Nanobody design against a DUF2325 domain-containing protein

Target, a DUF2325 domain-containing protein from Myxococcota (possibly one domain of it): MPPSKSAEPSTVLLLGGKGGLLRHYRDAVEEQGYKLRYFEKRLPSNQRRTLGKVALVVVMVNMMSHALLNQAREAADEGASVVYLKTASVSALRDALSRRA

Starting nanobody, numbered sequentially along the chain: QVQLVESGGGPVEAGGSLRLSCAASGRTSSVLVMAWFRQAPGKEREFLSVLLFVLDSISIADSVKGRFTMSRDPAKITVYLQMNGLKPEDTAVYYCAAAAIYEPGGNKRPSDYDDWGQGTQVTVSS

Co-folded model of the target and the binder:
């Protein structure tokens, strides 16, 4: 009996932003069929290995740490799908995700 | 709303150089990128270059790579387009544009931009 298994949803990696908005960020991401991994200030290397398949890196540049900015730059240099947003708003995130659909 | 004002255009002989400037004012806190486009008579706006301020990352169209370079003022939201080796085919109205969203390898369509300047005319004589 072959098991039927749907593919795990791809990940949106969100860097920066406002931690207080996490639930709203997750709702916006899950509305599009993705799962969210969120890091406000840094992405520890041990957690980098647990990210799975990352469909999109969203970088909210306001008040971003140098460490996160460097990680975003590296992702862009490696050809990952990356979107930079000026603001930390949930509406900006929704707009960015809609542009991919 | 962001106000964009281009300057530095004018007549120039083939082989010559011009430096265009675009100054942003108003709600410049919403500006993540600024870009240069041009529109020759009877043609669509053509992407030339885009700068991401937070990383000083620049992308430039292949058609002008090696002749045009983009840069920014370190102190204000102002970008420049240095144009060398100008040809009559470079005759166009040059536009500055700004946006709050950036995708590496993207931002090449006029519809990707929120605010536009009035343009500055560049006329290259043979």
């Amino acid at each position: 009996m072959p098991p039927s298994k749907s593919a795990e949803p791809s990940t949106v990696l969100l860097l920066g932003g406002k931690g207080g908005l996490l639930r709203h960020y997750r709702d916006a991401v899950e509305e599009q069929g993705y799962k969210l991994r969120y890091f406000e200030k840094r992405l520890p290397s041990n957690q980098r290995r647990t990210l799975g398949k990352v469909a999109l890196v969203v970088v909210m540049v306001n008040m971003m740490s140098h460490a996160l900015l460097n990680q975003a730059r590296e992702a862009a240099d490696e050809g990952a799908s990356v979107v930079y947003l000026k603001t930390a708003s949930v509406s900006a995130l929704r707009d960015a995700l809609s542009r991919r659909a | 709303q962001v106000q964009l004002v281009e300057s530095g255009g004018g007549p120039v002989e083939a082989g010559g150089s011009l430096r265009l400037s675009c100054a942003a004012s108003g709600r410049t806190s919403s500006v993540l990128v600024m870009a240069w486009f041009r529109q020759a008579p009877g043609k669509e706006r053509e992407f030339l270059s885009v700068l991401l301020f937070v990383l000083d990352s620049i992308s430039i169209a292949d058609s002008v790579k090696g002749r045009f370079t983009m840069s920014r003022d370190p102190a204000k939201i102002t970008v420049y387009l240095q144009m060398n080796g100008l040809k009559p085919e470079d005759t166009a109205v040059y536009y500055c544009a700004a946006a709050a969203i950036y995708e590496p390898g993207g931002n090449k369509r006029p519809s990707d931009y929120d605010d536009w300047g009035q343009g500055t005319q560049v006329t290259v004589s043979s």

All structures here are predicted, and the binding outcomes are computed from them rather than measured.

1. L32G, in the binder's CDR1, sends computed binding far down. The leucine rests against target V61, Y84, L85 and K86. Glycine has no side chain to fill this largely nonpolar patch, which probably explains why the variant cannot be placed reliably on the target. The starting design remains the running best.

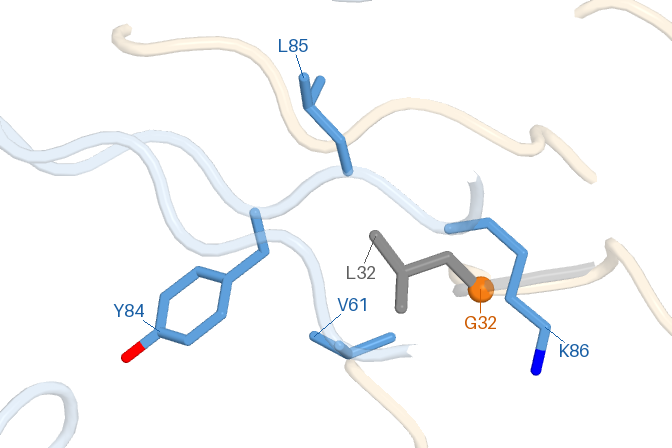
L32G laid onto the earlier pose, with the old side chain gray, the new residue orange and target V61, Y84, L85 and K86 blue. Here and below, any dashes link polar atoms that lie close in one sampled model; some don't hold up in repeat predictions, and the text doesn't count them.

2. With V54T, in CDR2, computed binding goes down. The valine touches target V61, while the threonine variant has no dependable pose. Threonine is similar in shape but trades a methyl for a hydroxyl, so this contact seems to favor a nonpolar partner.

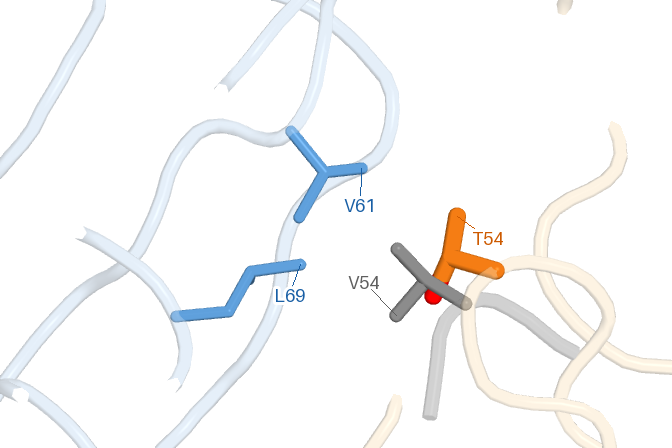
V54T beside target V61 and L69.

3. L55Y, also in CDR2, leaves computed binding about level. Like the leucine, the tyrosine lies against target L69, R73 and Y84, and it adds hydrogen bonds to Y84 and the L69 backbone. These may only repay the cost of taking its hydroxyl out of water. The running best keeps L55.

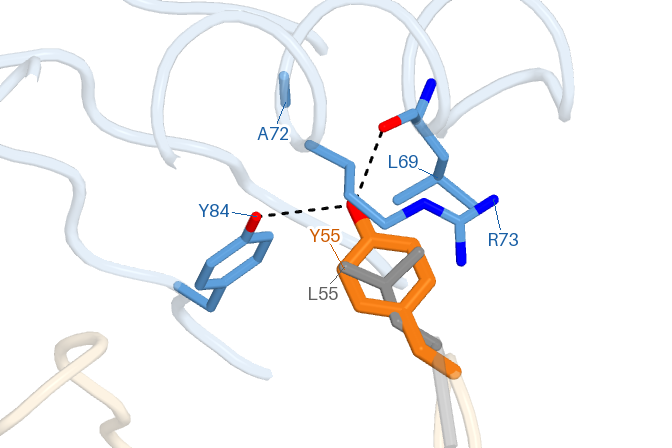
L55Y with target L69, A72, R73 and Y84.

4. L55K takes computed binding sharply down. Leucine's contacts with target L69, R73 and Y84 give way to an uncertain placement of the binder. A positive charge is probably unwelcome among nonpolar surfaces and beside an arginine.

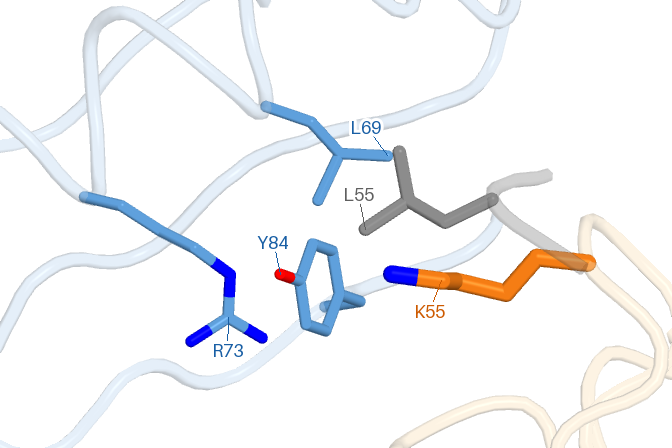
L55K near target L69, R73 and Y84.

5. After V31I, in CDR1, computed binding is essentially unchanged. Either side chain only grazes target K86, so the added carbon apparently has little to act on. A salt bridge appears elsewhere, between binder E103 and target R100, without an evident benefit. The change is not carried forward.

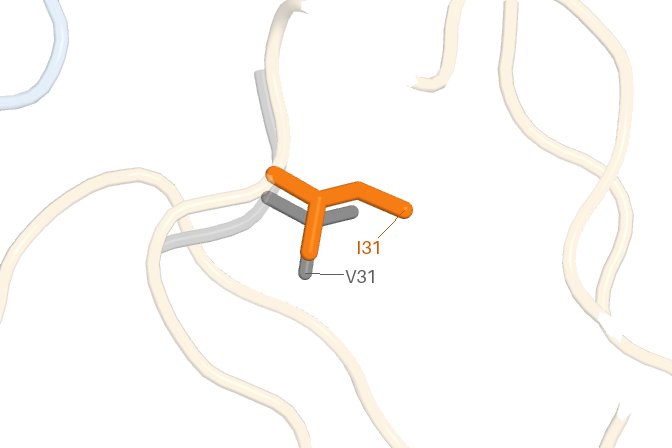
V31I, with no target residue near enough to draw.

6. Computed binding goes up with I101Y, in CDR3. The isoleucine meets target L85 and R99, and the tyrosine keeps these while also reaching V83 and A96. Its broad ring plausibly covers more of the surface between the target's strand and helix. Binder E103 also gains the salt bridge to target R100, although that bridge came with no gain in trial 5. The I101Y design becomes the running best.

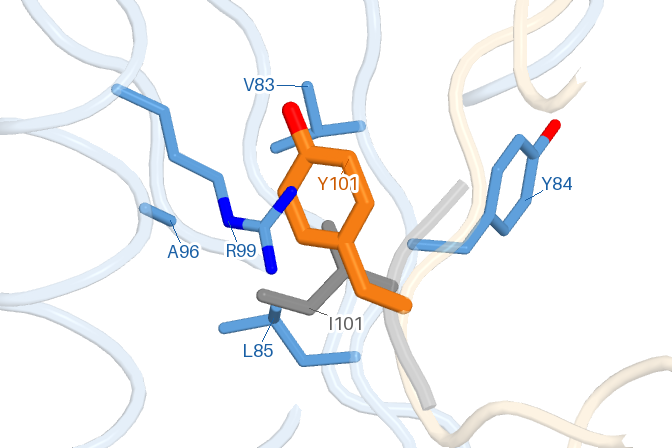
I101Y among target V83, Y84, L85, A96 and R99.

7. L55I brings computed binding down. In the running best, the leucine contacts target L69 and Y84, whereas the isoleucine contacts L69 and R73. The side chains are equally large, so branching nearer the backbone may be what costs the contact with the Y84 ring.

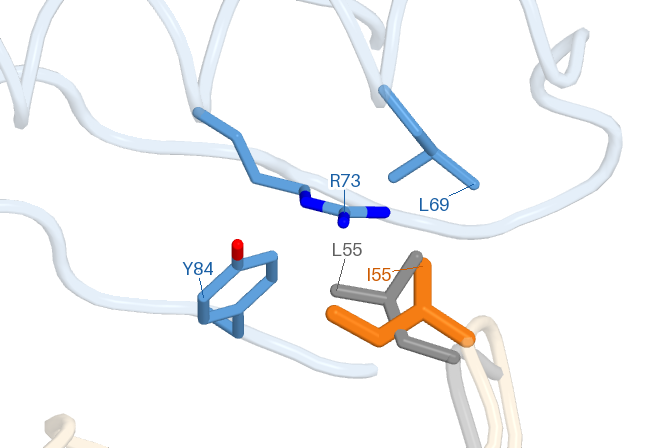
L55I alongside target L69, R73 and Y84.

8. With L32F, computed binding goes down steeply. Leucine fits against target V61, Y84, L85 and K86, but phenylalanine yields no trustworthy arrangement of the complex. The rigid ring may be too bulky here. Together with the glycine result, this suggests a site that needs filling and is particular about size.

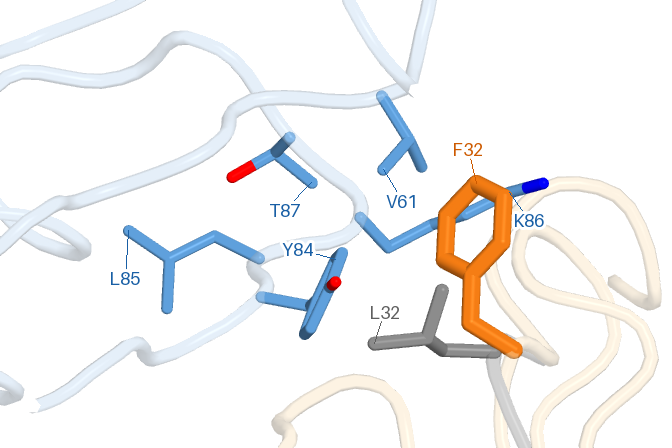
L32F laid onto the earlier pose, with target V61, Y84, L85, K86 and T87.

9. E103Y, in CDR3, drives computed binding far down. Both side chains touch target V83, but neutral tyrosine cannot keep glutamate's salt bridge with target R100. Binder L32 also loses its contact with target V61. The missing charge pair is a likely cause, though the shift at L32 may contribute.

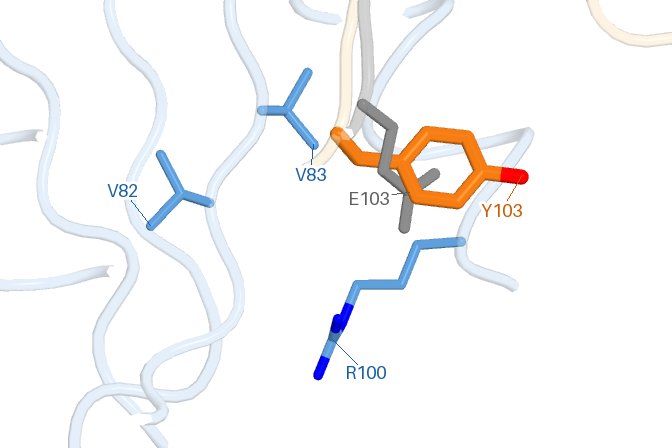
E103Y with target V82, V83 and R100.

10. Computed binding goes down with Y101L. Leucine touches the same target residues as tyrosine, namely V83, L85, A96 and R99, so the contacts alone do not explain the drop. A flat ring may simply cover them more fully.

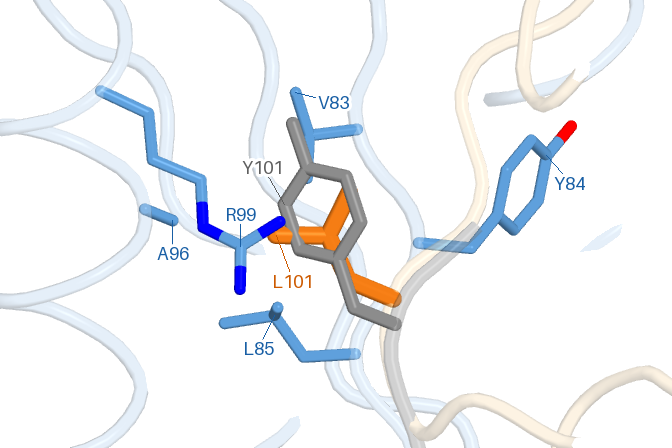
Y101L amid target V83, Y84, L85, A96 and R99.

11. Y101R holds computed binding roughly steady. Arginine keeps tyrosine's contacts with target L85 and R99, gives up V83 and A96, and puts its positive charge near that of R99. The bridge from binder E103 to target R100 also disappears. These contacts would suggest a drop and leave the level result unexplained. Y101 stays in the running best.

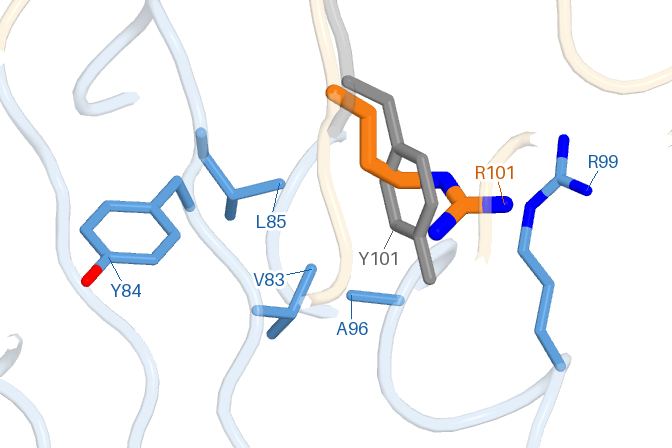
Y101R with target V83, Y84, L85, A96 and R99.

12. After A100K, in CDR3, computed binding is down by a wide margin. The alanine's backbone hydrogen-bonds to the backbone of target K86, and the lysine variant finds no convincing pose. Lysine could in principle make the same bond, so the likelier problem is its bulk or its charge near target K86.

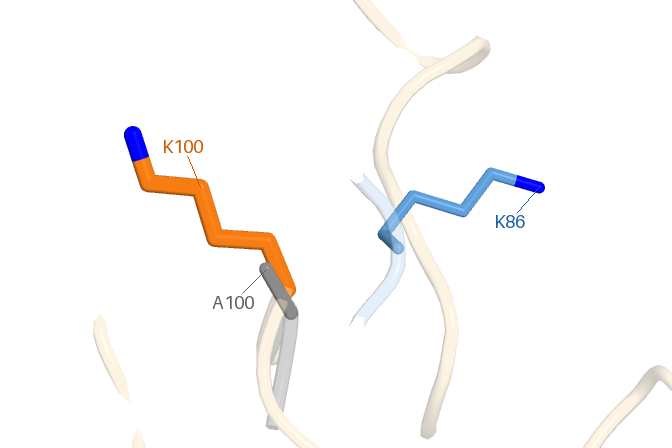
A100K laid onto the earlier pose, beside target K86.

13. Y102F, in CDR3, pulls computed binding sharply down. The tyrosine lies against target Y84, and their backbones share a hydrogen bond. With phenylalanine, the binder's position becomes uncertain. Only the hydroxyl is removed, and it has no identified hydrogen bond to the target, so the contacts do not account for so large a loss.

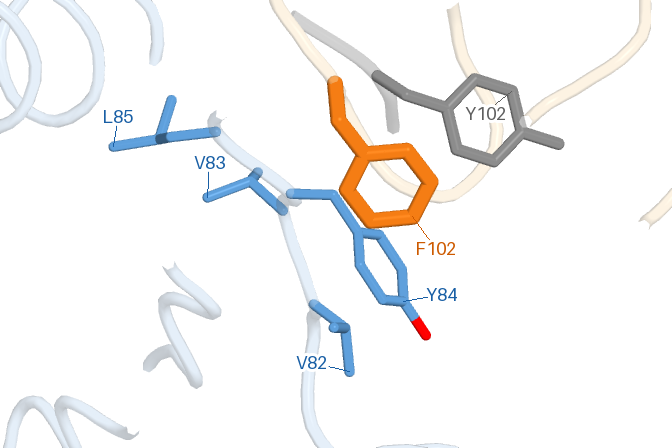
Y102F laid onto the earlier pose, with target V82, V83, Y84 and L85.

14. With L55G, computed binding goes down. The leucine leans on target L69 and Y84, while glycine makes no lasting contact, and binder L32 loses touch with target V61. Lost nonpolar packing is the probable reason. The drop is milder than lysine's on the starting design, hinting that a gap here costs less than a positive charge.

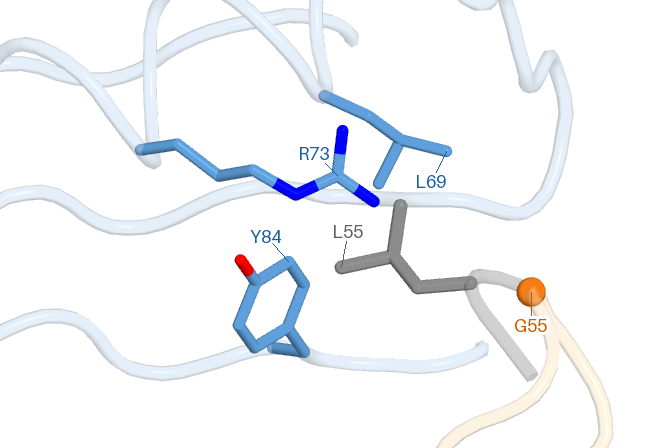
L55G near target L69, R73 and Y84.

15. Y101D sends computed binding a long way down. Tyrosine spans target V83, L85, A96 and R99, whereas the aspartate variant has no reliable placement. Although target R99 offers an opposite charge, a short carboxylate probably covers this mostly nonpolar surface poorly and is costly to bury. Arginine, tolerated here, carries its charge on a much longer hydrocarbon stem.

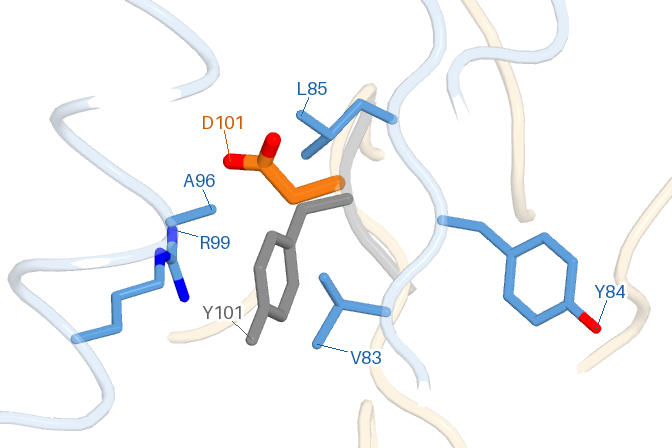
Y101D laid onto the earlier pose, with target V83, Y84, L85, A96 and R99.

16. With P104V, in CDR3, computed binding goes up. In the running best, the proline touches target Y84. Valine keeps that contact, adds target A76 and V82, and forms a backbone hydrogen bond with the V82 backbone. Unlike proline, valine has a backbone NH and suits an extended strand, so it plausibly lengthens the pairing of CDR3 with the target. The bond and the added packing may both contribute, and the change is kept.

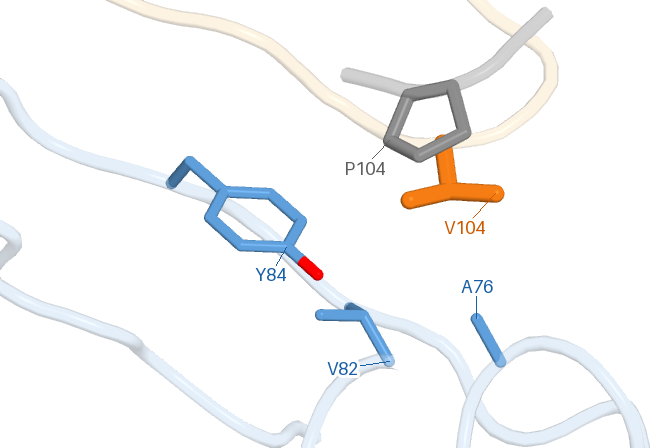
P104V with target A76, V82 and Y84.

The best design overall is I101Y/P104V, with computed binding far above that of the start: QVQLVESGGGPVEAGGSLRLSCAASGRTSSVLVMAWFRQAPGKEREFLSVLLFVLDSISIADSVKGRFTMSRDPAKITVYLQMNGLKPEDTAVYYCAAAAYYEVGGNKRPSDYDDWGQGTQVTVSS

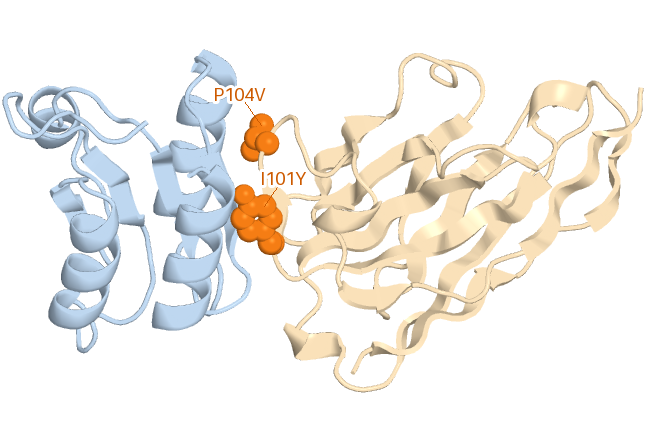
The whole final complex, with the target pale blue, the binder pale orange and the side chains changed by I101Y/P104V as orange spheres.

The predictions favor a binder whose CDR3 runs along target V82 to K86, with binder positions 100, 102 and 104 making backbone hydrogen bonds to target K86, Y84 and V82, respectively. They prefer a small alanine at 100, tyrosine at 102 and valine over proline at 104. Between these, tyrosine at 101 covers the surface from target V83 and L85 to A96 and R99, with arginine doing about as well, and glutamate at 103 pairs with target R100.

Around target V61 and Y84, the predictions favor medium-sized nonpolar side chains: binder L32, V54 and L55, alongside the untested L52. Position 55 also accepts tyrosine, and the peripheral position 31 accepts isoleucine, neither with a computed gain.

The largest predicted losses mark what to avoid in the binder: glycine or phenylalanine at 32, lysine at 55 or 100, aspartate at 101, phenylalanine at 102 and tyrosine at 103. Threonine at 54, isoleucine or glycine at 55, and leucine at 101 also bring computed binding down.